Side-chain replacements in a minibinder against a Eubacteriales sporulation protein

The target was a sporulation protein from Eubacteriales: MSNLNEIKLKTFINSREIYPDEDIEGVCVLSGLDLNKKLHDIKIYIKTNYIKDKYKNIGGKKVVLQKVEINLDKSITEGGLVKVPFKFKVNKKVPVSIHKSHIWIKTCLKENGKNKLEEKYYIDILPPKYIENTIYVIENLGFSLIEVENKYTENKYDNLPFIQCFKFRKLKEALDQNENDIEIFFKQKKEFIEVYLNQNIKVTFEYKYINDLNYLTNKIYSVIKFKI

The starting minibinder was: MTPRRRRWLIRGLAHLLRNYERGEATLEAFLVLVRIKAKNSGAEDEFPVKSGGMSDEEVERLRRRMRRAIAEQRARERQ

Structure prediction before any mutation:
Amino acid sequence: MSNLNEIKLKTFINSREIYPDEDIEGVCVLSGLDLNKKLHDIKIYIKTNYIKDKYKNIGGKKVVLQKVEINLDKSITEGGLVKVPFKFKVNKKVPVSIHKSHIWIKTCLKENGKNKLEEKYYIDILPPKYIENTIYVIENLGFSLIEVENKYTENKYDNLPFIQCFKFRKLKEALDQNENDIEIFFKQKKEFIEVYLNQNIKVTFEYKYINDLNYLTNKIYSVIKFKI
Amino acid sequence: MTPRRRRWLIRGLAHLLRNYERGEATLEAFLVLVRIKAKNSGAEDEFPVKSGGMSDEEVERLRRRMRRAIAEQRARERQ
């Protein structure tokens, strides 16, 4: 009877490659639920990892980026399975899934208020245009993107304990001189994007110019030229 | 390695190979950067780079492995 009475949860996502601010659609499929005698709810967490840059900090830290409650009132019972469709928008400020940055969905079934079962599914958060075009411009200026990493920061950005850093190295640089690397992170504002270079230098782009590669190149070159 | 992470690795390797072949990157920078990208993706065995230097034949073998991987990724993306 154990296999026939065991609660099972499976999460199906229509697409596992998602842009920030895009909808995730899918369905949670459950078996073994007693909807008449017990109260159930489903929570979906979007989570990521970050590293606290202390040379002895070996494992990454985990943090919740977003929490969504899925209402079982919209469930459909078919052939002994409870199917719960869901659709929700991924927060526009989630980090991208490149290199050392990992994003996953954790689906949790609660029964009478207690965690009963959970599942984990990795997803790919694709770089939005302001990130993609900035990487393209910097690389065309003679650099190579060598690392993307979610790094701990004491200055909580958007109430998160980390910033996402993109590190570039010069293509014609002498070996073993890391001091000429460029490290950037992005800050989304209501009307514009801020790009911080090597922690202290700021360049701003209005959203309407984010696809104007000549504009982005001139803005970034003016700052990179003085540092090189 | 997931398909997304491989796509980013191959994109980076293609950029490096193109710039090296055009004379826009030195051999030393090319090799260091391939090593870093392979390490960041757990692909050191697929794209091995020796830290003490590589012979011309070893460099040519690395370039051939990179070109093969780039071609395979582009074929996959057309499907």

All structures and binding outcomes here were computed, and none was measured.

The first design put glutamine in place of Ile36, a residue on the binder's second helix that rested against the target's Ile146. Relative to the starting template, predicted affinity was lowered. Gln36 still touched Ile146 and added a hydrogen bond to its backbone, while the binder's Arg5 traded its bonds to target His99 and His102 for a salt bridge with Asp124. A polar amide probably made a poorer cover for Ile146 than a hydrocarbon did.

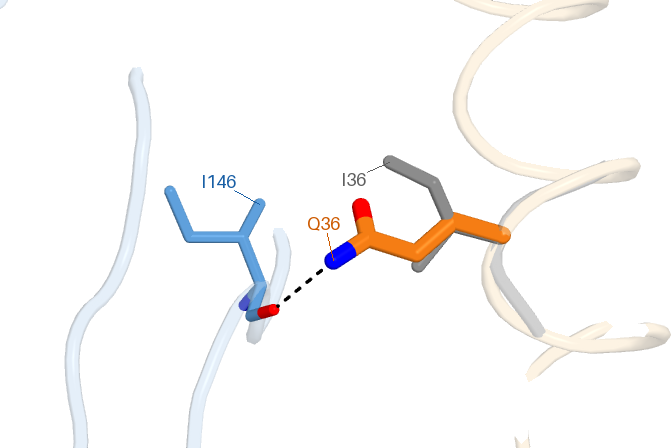
Glutamine in place of Ile36 near target Ile146, with the old binder laid onto the new pose, the old side chain gray, the new one orange and target residues blue. Here and below, any dashes link polar atoms that lie close in one sampled model; the description keeps to bonds found in a majority of the models.

Next came valine in place of Trp8, which lay on the first helix against the target's Ile98, Pro127, Ile135 and Leu145. The predicted effect was much weaker binding. The variant could not be placed reliably on the target, so its contacts were unknown. Valine was presumably too small to span the hydrophobic patch that the indole had covered.

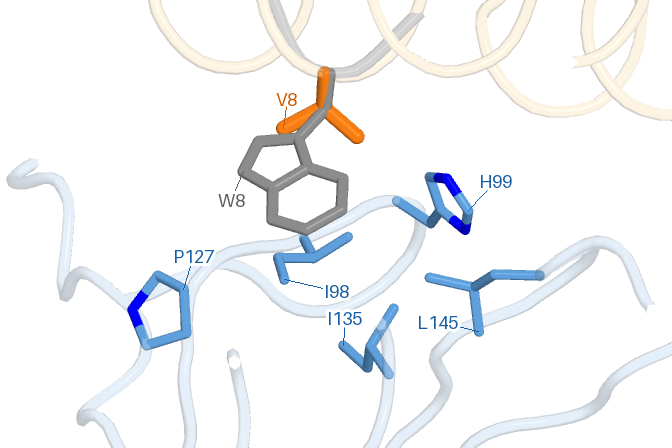
Valine in place of Trp8, laid onto the earlier pose, with target Ile98, His99, Pro127, Ile135 and Leu145.

Serine in place of Thr2 altered an N-terminal loop residue that had no consistent partner on the target. For predicted binding, the replacement was beneficial, and this design became the template. Ser2 hydrogen-bonded to the target's Asp124, and binder Arg5 gained a salt bridge to the same residue, although binder Glu28 came away from target Leu175. Without threonine's methyl group, the hydroxyl may have turned more easily toward the carboxylate.

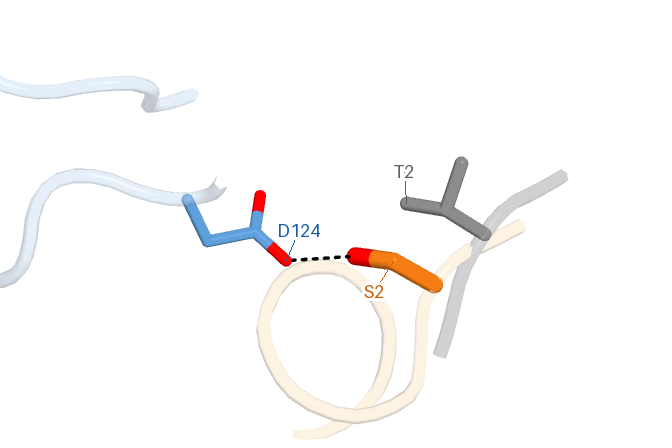
Serine in place of Thr2, with target Asp124.

The next design had leucine in place of Glu28, a second-helix residue now without a lasting target contact. It was predicted to be a far weaker binder than the template. No trustworthy bound arrangement emerged, so contacts could not explain the drop. The glutamate may have mattered to the binder's own fold or charge balance.

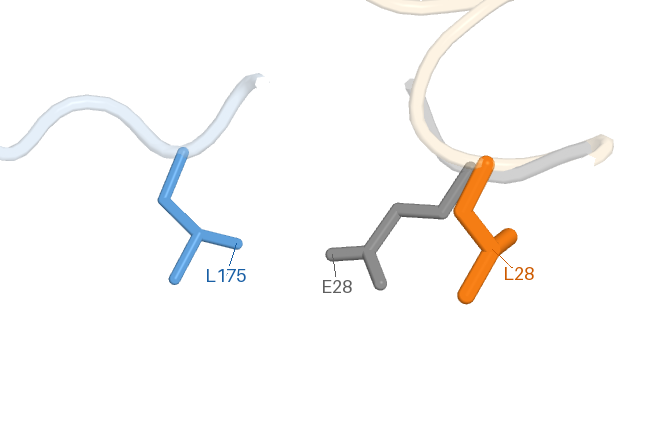
Leucine in place of Glu28, laid onto the earlier pose, with target Leu175.

Phenylalanine in place of Leu33 enlarged a second-helix side chain that sat against the target's Arg169 and Leu171. Computed affinity was sharply lowered. The ring kept both partners and reached Ile146 too, but binder Arg5 lost its hydrogen bonds to target His99, Ser101 and His102, bonding to the Ser97 backbone instead. The extra bulk may have shifted the whole binder enough to disturb the first helix.

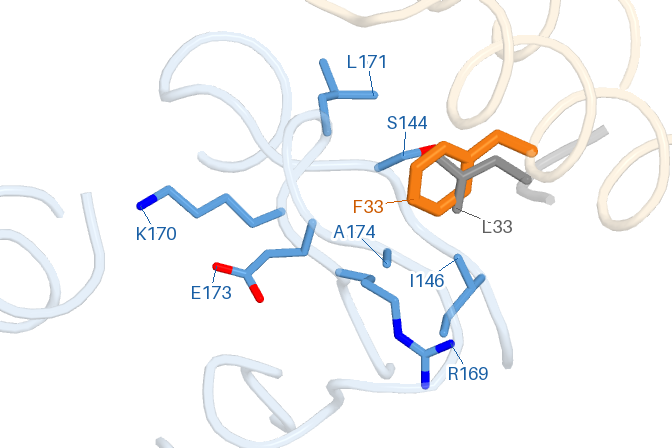
Phenylalanine in place of Leu33, with target residues including Ile146, Arg169, Leu171 and Ala174.

On the third helix, lysine went in place of Arg65, which made no regular contact with the target. The predicted effect was stronger binding, and Lys65 joined Ser2 in the template. The lysine did not engage the target either. Binder Arg5 gained a bond to the target's Ser97 backbone and lost its links to His102 and Asp124, none of which clearly accounted for the improvement.

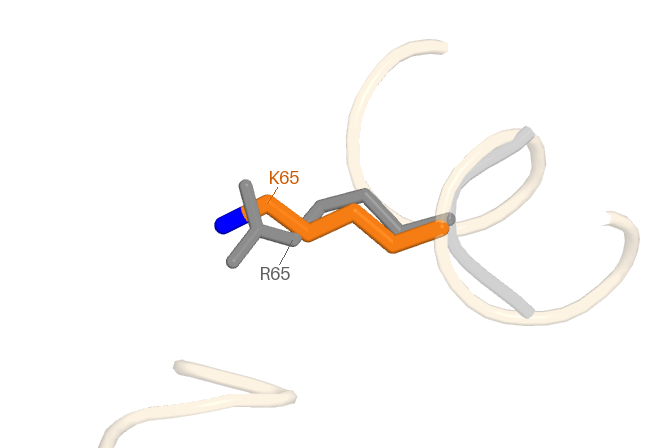
Lysine in place of Arg65, with no target residue near enough to draw.

Isoleucine in place of Ala25 changed the loop between the first two helices, where the alanine touched the target's Leu171. For modelled binding, this was very harmful. Ile25 touched both Leu171 and Lys172, but binder Asn19 lost contact with Leu171, and binder His15 lost its bond to the target's Phe143 backbone. The larger side chain probably acted as a wedge, lifting its neighbours away.

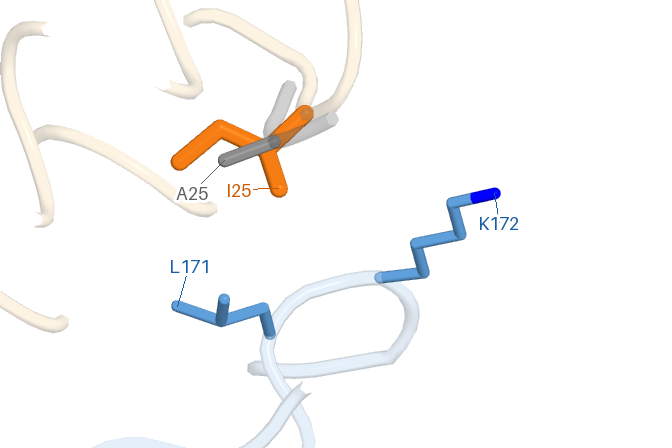
Isoleucine in place of Ala25, with target Leu171 and Lys172.

Then came phenylalanine in place of Arg4, near the start of the first helix. In the template, this arginine lay against the target's Glu17, Asp124 and Leu126 and formed a salt bridge with Glu17. The variant was predicted to be a far stronger binder and became the template. Phe4 kept those neighbours, hydrogen-bonded to Glu17 through its backbone, and extended onto target Ser97, Ile98 and Pro127. Binder Arg5 also recovered its links to His102 and Asp124. The ring likely buried more of the nonpolar patch used by the binder's Trp8, outweighing the lost salt bridge.

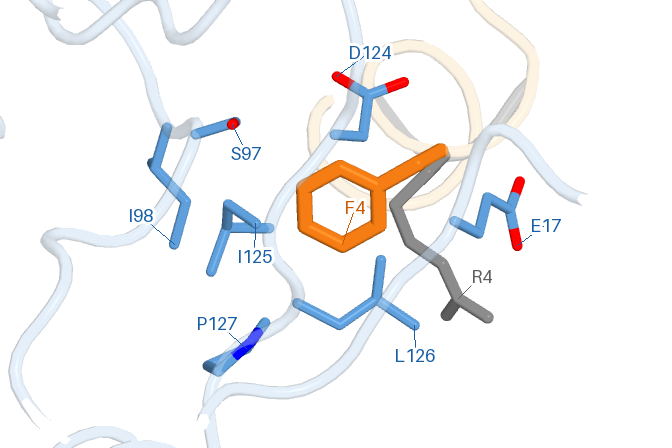
Phenylalanine in place of Arg4, with target Glu17, Ser97, Ile98 and Asp124 through Pro127.

Lysine in place of Arg7 kept the charge of a first-helix residue that paired with the target's Glu17. Predicted affinity was neither clearly raised nor lowered, and the template stayed as it was. Lys7 made no persistent target contact, which suggested that the salt bridge had been worth little, as is common for ion pairs exposed to water.

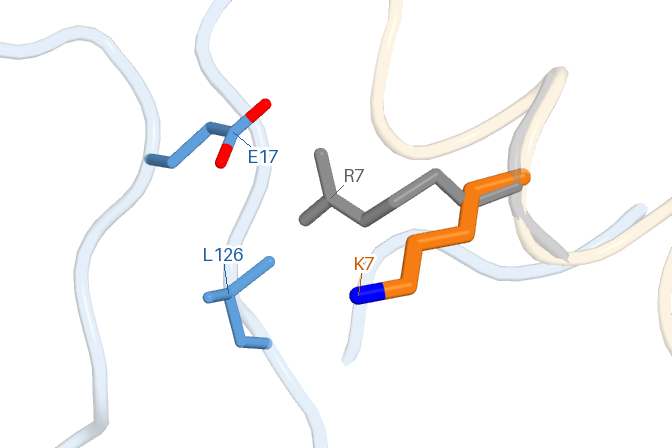
Lysine in place of Arg7, with target Glu17 and Leu126.

Another design put arginine in place of Ala25, the loop residue beside the target's Leu171. The expected effect was weaker binding. Arg25 still touched Leu171, but binder His15 again lost its bond to Phe143, while binder Leu33 and Arg35 parted from target Ala174 and Asp176, respectively. Both replacements at this position pointed to limited room, with flexible arginine perhaps easier to accommodate than branched isoleucine.

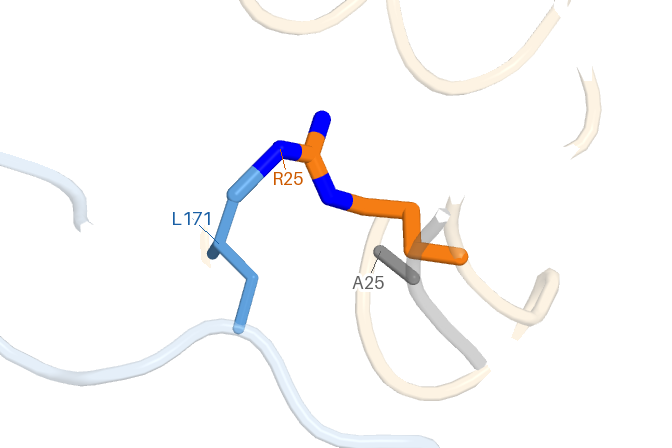
Arginine in place of Ala25, with target Leu171.

Aspartate in place of Glu24 shortened a loop residue that only grazed the target's Leu171 and Lys172. For predicted binding, this was inconsequential, and it was not kept. Asp24 remained just as peripheral, which probably explained the result, though binder His15 picked up a bond to the target's Glu139 backbone.

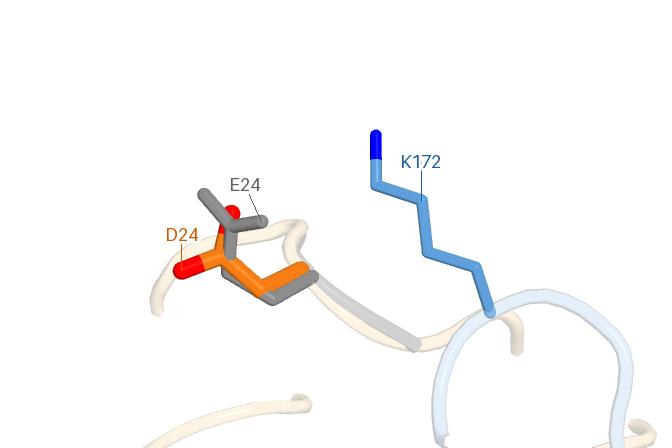
Aspartate in place of Glu24, with target Lys172.

Tyrosine went in place of Asn19, a first-helix residue that leaned on the target's Leu171. The variant was modelled as an about equally effective binder, so the template kept asparagine. Tyr19 retained Leu171, touched target Gly142 and hydrogen-bonded to the Asn140 backbone. These additions may only have repaid the cost of immobilising a larger side chain and stripping away its water.

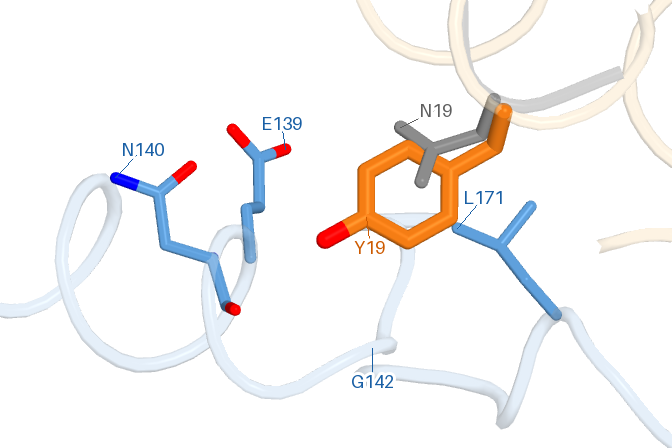
Tyrosine in place of Asn19, with target Glu139, Asn140, Gly142 and Leu171.

Methionine in place of Lys37 changed a second-helix residue that hydrogen-bonded to the target's Ser144 and the backbone of Leu145. Computed affinity stayed about level, and the replacement was not carried forward. Met37 hardly reached either residue, while binder His15 gained contacts with target Ser144 and the Glu139 backbone. Those gains, or no longer having to desolvate a charge, may have offset the lost bonds.

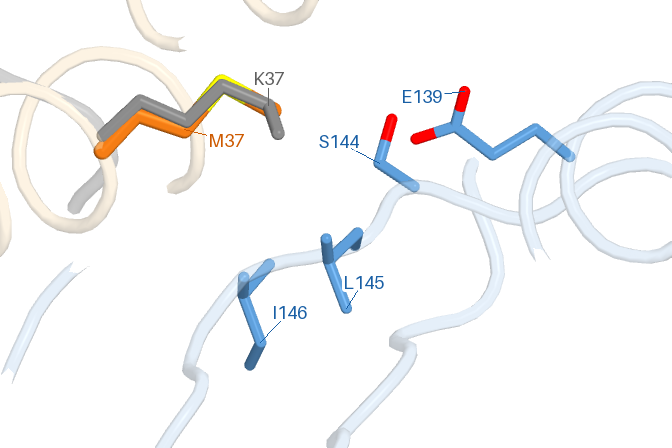
Methionine in place of Lys37, with target Glu139, Ser144, Leu145 and Ile146.

Asparagine in place of Thr26 altered a loop position with no stable hold on the target. The computed effect was neither stronger nor weaker binding, leaving the template unchanged. Asn26 merely brushed the target's Lys172, apparently too lightly to matter.

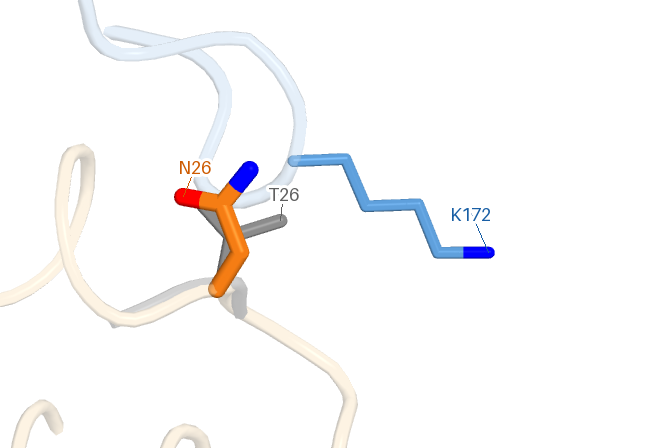
Asparagine in place of Thr26, with target Lys172.

Lysine in place of Glu24 reversed the charge at the fringe of the target's Leu171 and Lys172. For modelled binding, it made little difference and was not retained. Lys24 stayed at that fringe, while binder Leu33 and Arg35 lost their contacts with target Ala174 and Asp176. Together with the aspartate design, this suggested that charge mattered little here.

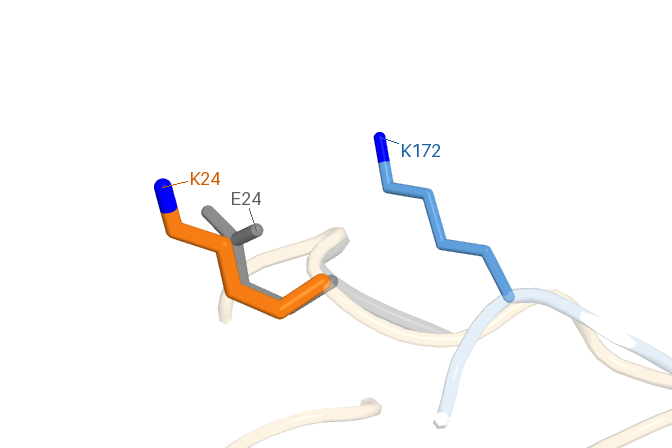
Lysine in place of Glu24, with target Lys172.

Phenylalanine went in place of His15, a first-helix residue that lay on the target's Glu139 and hydrogen-bonded to the Phe143 backbone. This design was predicted to bind about as well as the template, which kept histidine. Phe15 gave up the bond but lay against target Glu139, Phe143, Ser144 and Leu171, so broader packing may have compensated. Losing the same bond in the Ala25 variants may therefore have been a symptom of poor fit more than its cause.

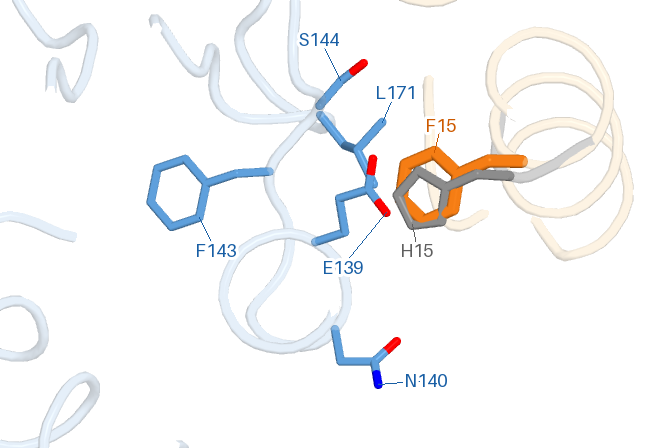
Phenylalanine in place of His15, with target Glu139, Asn140, Phe143, Ser144 and Leu171.

The best design overall carried Ser2, Phe4 and Lys65. It had a confidently modelled interface and was predicted to bind far better than the start. Its sequence was: MSPFRRRWLIRGLAHLLRNYERGEATLEAFLVLVRIKAKNSGAEDEFPVKSGGMSDEEVERLRRKMRRAIAEQRARERQ

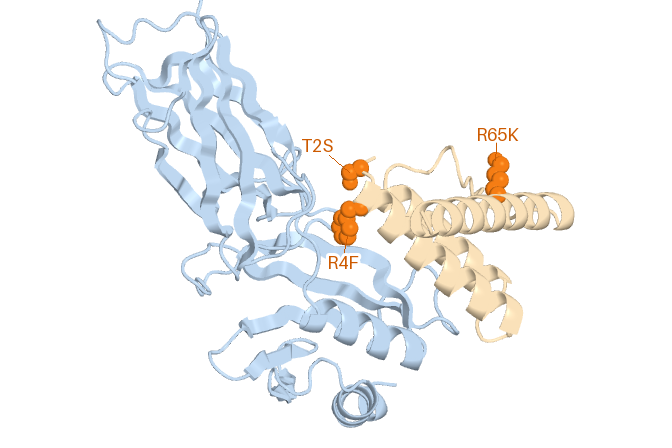
The whole final complex, with the target pale blue, the binder pale orange and side chains that differ from the start as orange spheres.

The predictions favored large aromatic side chains at binder positions 4 and 8, covering the target's patch around Ile98 and Pro127. Beside them, serine at 2 and arginine at 5 engaged target Asp124, with the arginine also bonding to His99, Ser101 and His102. On the second helix, the predictions preferred aliphatic residues, leucine at 33 against target Arg169 and Leu171 and isoleucine at 36 against Ile146. They also favored a small alanine at 25 and, for reasons the contacts left unclear, glutamate at 28 and lysine at 65.

Binder positions 7, 15, 19, 24, 26 and 37 tolerated the replacements tried, even where a salt bridge or hydrogen bond disappeared. By these predictions, the changes to avoid were shrinking Trp8, adding bulk at 25 or 33, making 36 polar and putting leucine at 28.